Editing a nanobody against a Bacteroides salyersiae leucine-rich repeat protein

The target was a leucine-rich repeat domain-containing protein from Bacteroides salyersiae, possibly a single domain of it: MSGYGPFEGCNNLKKVVIGNGLTDLTGSIFQGKTNLTEVILGENITTIGSSCFMGCTGLEKITLPKKLRNINGAAFLGCSNLRTIEMPDSLRTLKDQVFEGCGNLQSIILADSLTGEIGNRAFYNCKSLTTITIPDKAESIGQYVFSGCSALEEIIIGNGVKSISGYGPFEGCNNLKKVVIGNGLTDLTGSIFQGKTNL

The starting nanobody, numbered sequentially rather than by an antibody scheme, was: EVQLVESGGGLVQAGGSLRLSCAASGFTLSEVITYWYRQAPGKEREWVAAISPQRYTSYADSVKGRFTISRDNSKNTVYLQMNSLKPEDTAVYYCNVYVDDPDGDEEKYWGQGTQVTVSS

Predicted starting complex, target first:
């Protein structure tokens, strides 16, 4: 299925209203719609597909449907004006690059149901993010997840996390002052916090 | 059946260049994000680069400025152009995609890899 969808060429889109008939926003249907500022999603949507809102630089907020289970790769990559997003309790996965480049994202509460790996570069260059809690059912933190989170001061790592990638998960987190590590982590290599002088 | 086949690896001197290919069958690469990873012996598989359906590209800091990812839609193939190669680039290189499945999740696919060896 094409990642460009039915709105290829509709570069002046400002408002989209999705009715309740759809369960999936598949592919990169709104990728690059820089004028898109208002998105109303149908209540039965369970998946936001790969790259769905990539490059939607005009999007400042979005309400996620209560039944949403999956946010697939890069879904909000480059949503540079996105300031807040509230995760529904049903969310199970957070894939690679989902919030990469969301430089105005100030806070996010990850759903307690979130499991598996926090995907590679999921919060890469989220420069306004100040705190984050990794919920207890998440199992690992991937590569470069918080790289470039230059405002990040505190991270709480939940009890289910068994591994943290050695590839720069906190690269550029130069304001990091507090790290709380839950009970599941059995190996903590010094390299992941190397150079963090404010801890 | 979904398949990815990497090619183009080999032995090269430091400072040299190689171009890797990832040819896909069973799906269309222009509809998904394609990733390159690499794995040196004894190390965790490292994320290297990505290209989106509309050709947005991202790179690991360790390769930025030296590697370029691109896609040829007519050949259903993604490339990794690797310039100014260093011994630390020695690894097996893998391409990887996530394909949206009918249930709305993503299914992960890997190629079998191609060896790159950079000698001093």
């Amino acid at each position: 299925m094409s990642g460009y969808g039915p709105f290829e060429g509709c570069n002046n889109l400002k408002k989209v209203v999705i009715g309740n008939g759809l369960t999936d926003l598949t592919g990169s249907i709104f990728q690059g719609k820089t004028n898109l500022t208002e998105v109303i999603l149908g209540e039965n949507i369970t998946t936001i597909g790969s790259s769905c809102f990539m490059g939607c630089t005009g999007l400042e907020k979005i309400t996620l449907p209560k039944k949403l289970r999956n946010i697939n790769g890069a879904a909000f990559l480059g949503c540079s004006n996105l300031r807040t997003i509230e995760m529904p309790d049903s969310l199970r996965t957070l894939k690679d690059q989902v919030f990469e480049g969301c430089g105005n994202l100030q806070s996010i509460i990850l759903a307690d149901s979130l499991t598996g790996e926090i995907g590679n570069r999921a919060f890469y260059n989220c420069k306004s993010l100040t705190t984050i809690t990794i919920p207890d059912k998440a199992e690992s933190i991937g590569q470069y997840v918080f790289s470039g989170c230059s405002a990040l001061e505190e991270i709480i790592i939940g009890n289910g996390v068994k591994s943290i990638s050695g590839y720069g998960p906190f690269e550029g987190c130069n304001n990091l002052k507090k790290v709380v590590i839950g009970n599941g982590l059995t190996d903590l290599t010094g390299s992941i916090f190397q150079g963090k002088t404010n801890l | 059946e979904v398949q990815l086949v990497e090619s183009g690896g080999g032995l090269v001197q430091a400072g040299g260049s190689l171009r890797l290919s990832c040819a896909a069958s069973g799906f269309t690469l222009s509809e998904v994000i394609t990733y390159w990873y690499r794995q040196a012996p004894g190390k965790e598989r490292e994320w290297v680069a990505a290209i989106s359906p509309q050709r947005y590209t991202s790179y690991a800091d360790s390769v930025k400025g030296r590697f370029t990812i691109s896609r040829d839609n007519s050949k259903n193939t993604v490339y990794l152009q690797m310039n100014s190669l260093k011994p630390e680039d020695t690894a097996v290189y893998y391409c990887n995609v996530y394909v949206d499945d009918p249930d709305g999740d993503e299914e992960k696919y890997w190629g079998q890899g191609t060896q790159v060896t950079v000698s001093s």

All structures and binding outcomes here were predicted from computer models, not measured.

The first variant combined P53->F in CDR2 with G104->S in CDR3. The old residues had hydrogen-bonded through their backbones, P53 to target Y4 and G104 to target T47 and N72. It ranked level with the start, which remained the working design. F53 lay against target G27, S28 and S50, while S104 made no lasting contact, so a gain may have offset a loss.

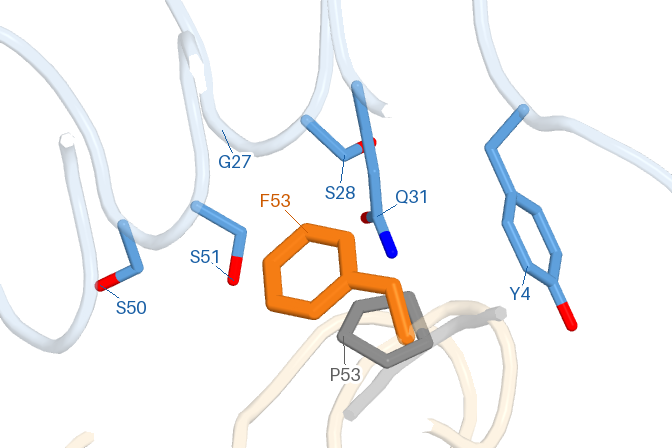
P53->F near target Y4, G27, S28 and S50, with the old side chain gray, the new one orange and target residues blue. Dashes in these pictures mark polar contacts in a single prediction; only those that persist from model to model count as bonds in the text.

Next came Y35->K in CDR1 and S52->G in CDR2. Y35 had rested against target D96, while S52 had hydrogen-bonded to target Q31 and touched M54. The variant scored about the same and was set aside. K35 formed a salt bridge with D96, but the binder's Y37 lost its bond to that residue, and G52 made no steady contact. Either the serine's contacts were dispensable or gains elsewhere covered for them.

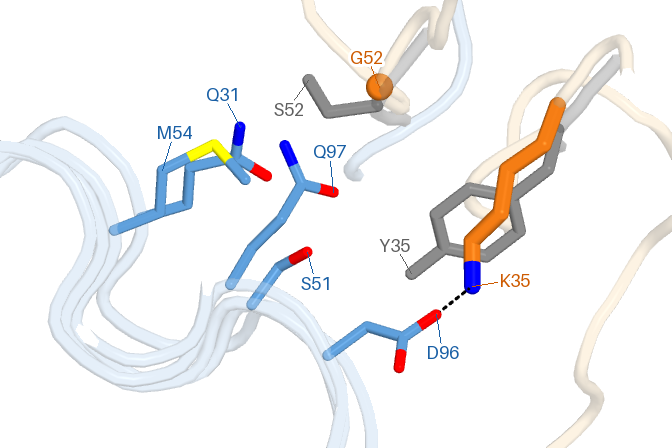
Y35->K and S52->G with target Q31, M54 and D96.

A50->M and Y56->M were both in CDR2. A50 had scarcely reached target Q97, and Y56 had lain against target M54 and L77. The pair ranked better and became the working design. M50 now met Q97, M56 settled against target Q31 and M54, and the binder's P53 gained contact with target S28. Flexible methionines may have fitted this surface more closely, though neither edit was tested alone.

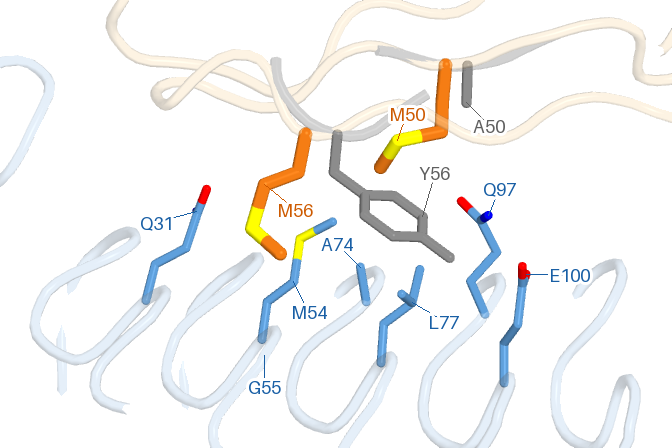
A50->M and Y56->M with target Q31, M54, L77 and Q97.

The following variant made I33->L in CDR1 and Q54->K in CDR2. I33 had by now only grazed target S50, S51, G73 and A74, while Q54 had touched target Y4 and hydrogen-bonded to Q31. It was predicted to bind better, and both edits were kept. L33 fitted against S50, G73 and A74. K54 stayed on Y4 and Q31 and added a salt bridge to target E8, despite the like charge of target K33 nearby. Closer packing, the charge pair or both could explain the gain.

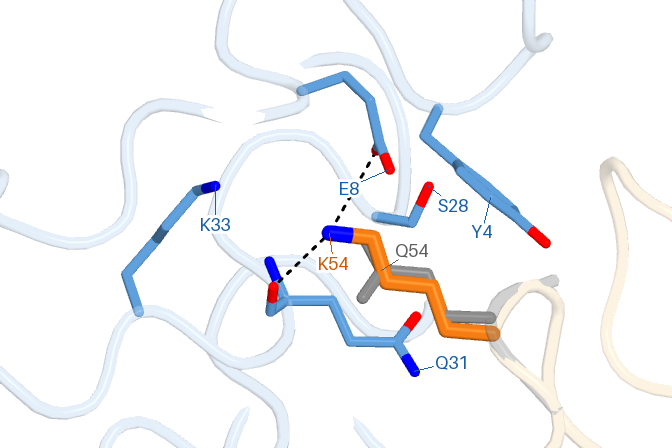
Q54->K with target Y4, E8, Q31 and K33.

P53->S replaced the proline that touched target S28 and bonded through its backbone to Y4. The ranking was essentially unchanged, and proline stayed. S53 hydrogen-bonded to target S28 and Q31, while the binder's L33 lost contact with target A74. Exposed hydrogen bonds often add little, because they replace bonds to water.

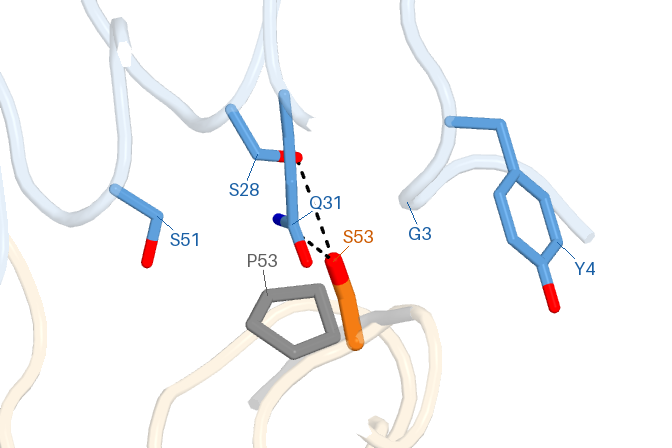
P53->S with target Y4, S28 and Q31.

L33->S was paired with E106->H in CDR3. L33 had covered target S50, G73 and A74, and E106 had leaned on target N72. This variant scored far below the working design and was dropped. S33 only brushed target S51, whereas H106 kept the N72 contact and added a hydrogen bond. Lost leucine packing was a plausible cause, although removing a negative charge near target K95 could also have mattered.

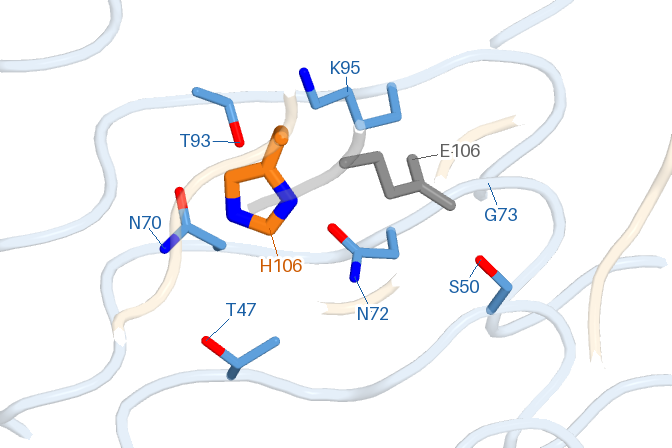
E106->H with target N72, G73 and K95.

S52->L put a larger, nonpolar residue where serine had bonded to target Q31 and touched M54. By the model, it was far less likely to bind, and serine was retained. L52 still touched M54, but the Q31 bond disappeared, and the binder's L33, M50 and P53 lost contact with target A74, Q97 and S28, respectively. Since glycine had been tolerated here in a paired edit, crowding seemed a likelier cause than the missing bond.

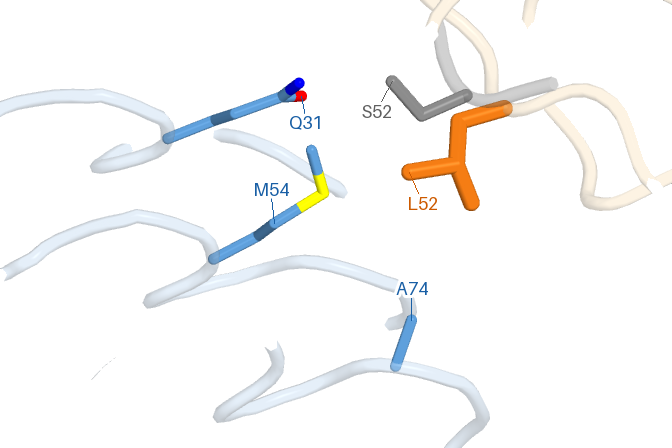
S52->L with target Q31, M54 and A74.

Another variant joined S30->I in CDR1 to Y59->D in CDR2. S30 had hardly met target Y4, and Y59 had made a backbone hydrogen bond to target R121. It ranked about even with the working design and was not kept. I30 rested against Y4, while D59 only skimmed R121. Placing an acid near an arginine had not been enough to make a salt bridge.

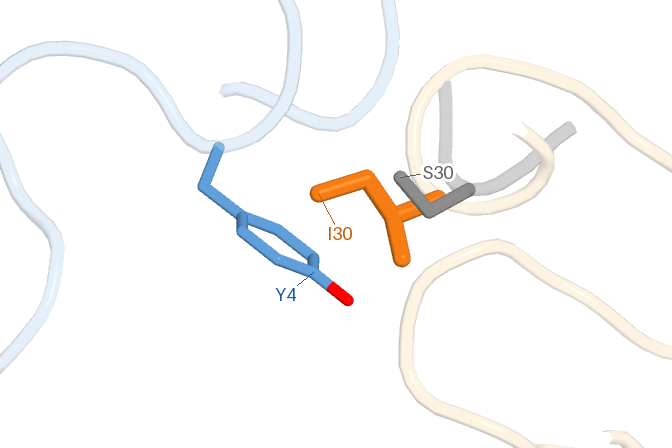
S30->I beside target Y4.

S52->K and Y59->M replaced the serine on target Q31 and M54 and the tyrosine whose backbone bonded to target R121. The variant ranked far worse and was discarded. K52 bonded to target S51 and touched M54, M59 had little contact with R121, and the binder's P53 again lost target S28. The resemblance to the leucine result suggested too much bulk at position 52, though M59 may have contributed.

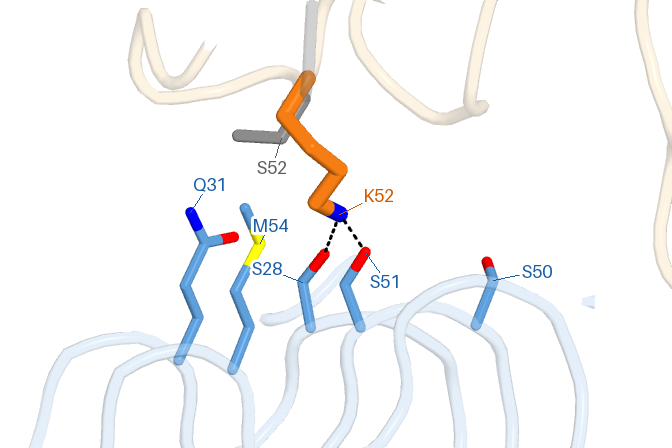
S52->K with target S28, Q31, S51 and M54.

P53->T came with D103->W in CDR3. P53 had contacted target Y4 and S28, while D103 had only grazed target R69 and N70. Predicted binding was much the same, so neither edit was adopted. T53 touched S28 and hydrogen-bonded to target Q31, and W103 merely brushed target T47 and N70. The large ring apparently found no pocket to fill.

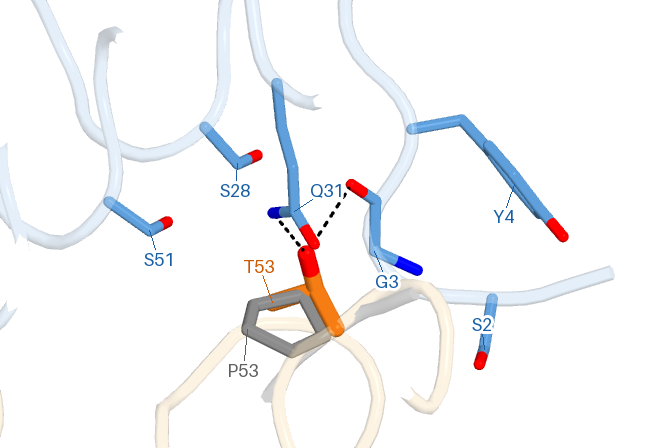
P53->T with target Y4, S28 and Q31.

S58->V in CDR2 was tried with Y59->D. S58 had hydrogen-bonded to target Q97, and the backbone of Y59 to target R121. The variant scored on a par with the working design, which stood. V58 made only glancing contacts around target L77, Q97 and E100, and D59 again stayed loose from R121. Neither lost bond appeared essential.

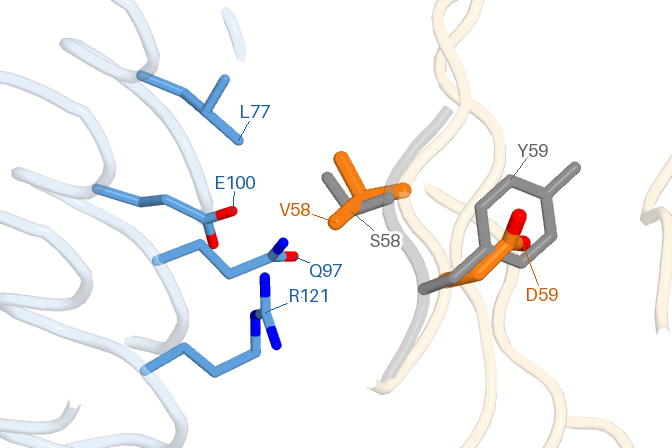
S58->V and Y59->D with target L77, Q97, E100 and R121.

Y98->R changed a CDR3 tyrosine that had hydrogen-bonded to target D96. It scored above the working design and took its place. R98 formed a salt bridge with D96, the binder's D100 gained contacts with target G49 and the backbone of S50, and its M56 reached target G55. This edit stood alone, so the gain was its own, probably from pairing opposite charges and resettling the loop.

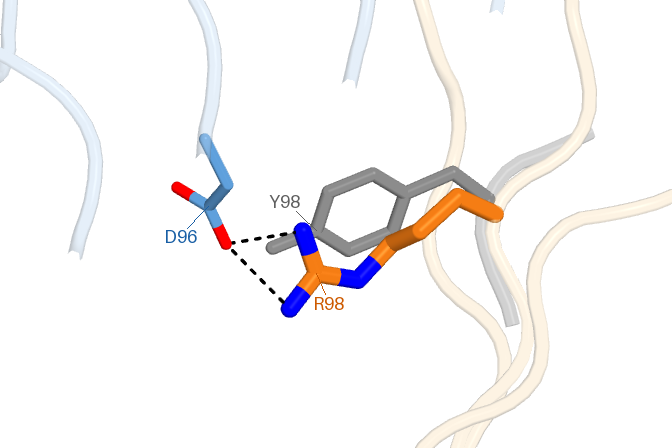
Y98->R beside target D96.

L33->A was combined with P102->V in CDR3. L33 had sat against target S50, G73 and A74, and P102 had only skirted target D24. The variant was predicted to bind worse and was left behind. A33 had no lasting contact, V102 remained marginal, and the binder's M50 lost target Q97. Alanine was probably too short to stand in for leucine, though the proline may also have helped shape CDR3.

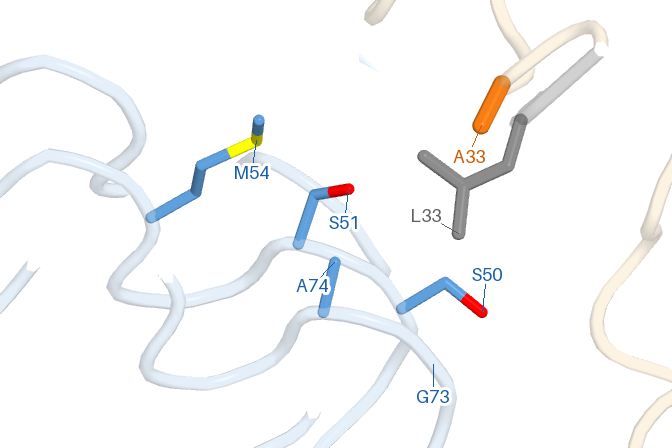
L33->A with target S50, G73 and A74.

E31->S in CDR1 accompanied D101->L in CDR3. E31 had lightly brushed target M1, S2 and G3, and D101 had no steady partner. The ranking hardly moved, and the working design stayed. Neither new residue held a contact, which suggested that both positions lay outside the core of the interface.

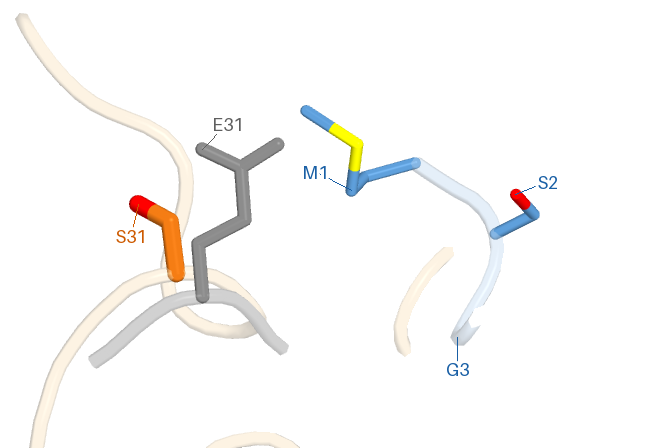
E31->S near target M1, S2 and G3.

L33->G and S58->R removed the leucine on target S50, G73 and A74 and the serine now bonded to target Q97 and E100. The variant ranked worse and was not kept. R58 touched target L77 and formed a salt bridge with E100, but G33 made no steady contact and the binder's M50 lost Q97. Every variant that shrank position 33 had fallen behind, which implicated lost packing, although each had carried a second edit.

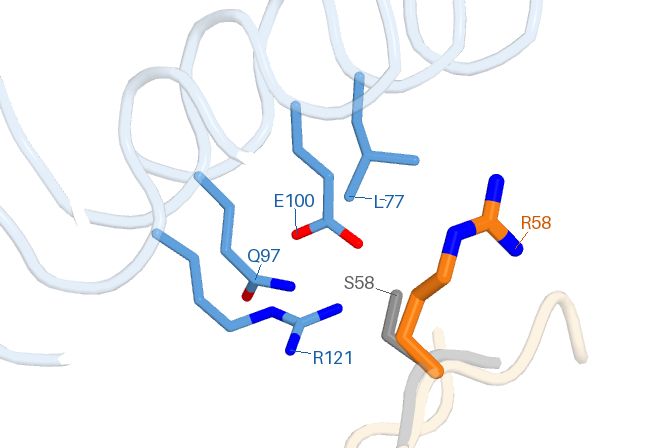
S58->R with target L77, Q97 and E100.

The best design carried I33->L, A50->M, Q54->K, Y56->M and Y98->R. It ranked far better than the start, with a confidently predicted interface: EVQLVESGGGLVQAGGSLRLSCAASGFTLSEVLTYWYRQAPGKEREWVAMISPKRMTSYADSVKGRFTISRDNSKNTVYLQMNSLKPEDTAVYYCNVRVDDPDGDEEKYWGQGTQVTVSS

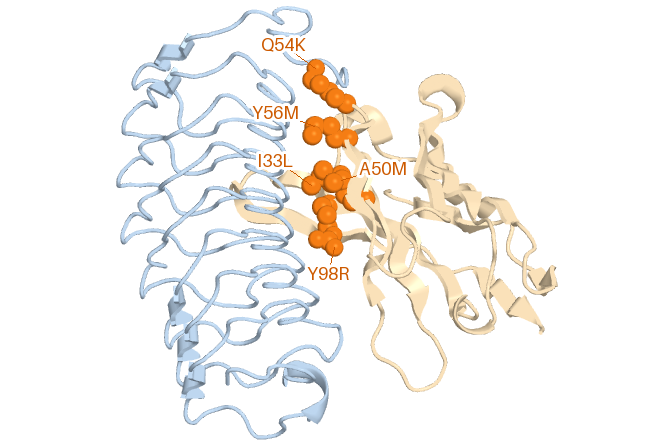
The final complex, with the target pale blue, the binder pale orange and side chains that differ from the start as orange spheres.

For this target, the predictions favor arginine at binder position 98, facing target D96, and a leucine-sized nonpolar side chain at 33, against target S50, G73 and A74. With less certainty about each edit's share, they favor methionines at 50 and 56, along target Q97, Q31 and M54, and lysine at 54, near target E8. Binder position 52 appears to need a small residue such as serine, whereas 53 accepted varied side chains.

The modelled interface also rested on positions that were never edited. In the binder's framework, Y37, E44 to W47 and D61 met target N120, R121, Y124, Q143, Y144 and S165 to Y167. In CDR3, D100 bonded to target S50 and N72, and D105 paired with target K95. The predictions argue against adding bulk at 52, shrinking 33, or counting on a new hydrogen bond or salt bridge to make up for lost packing.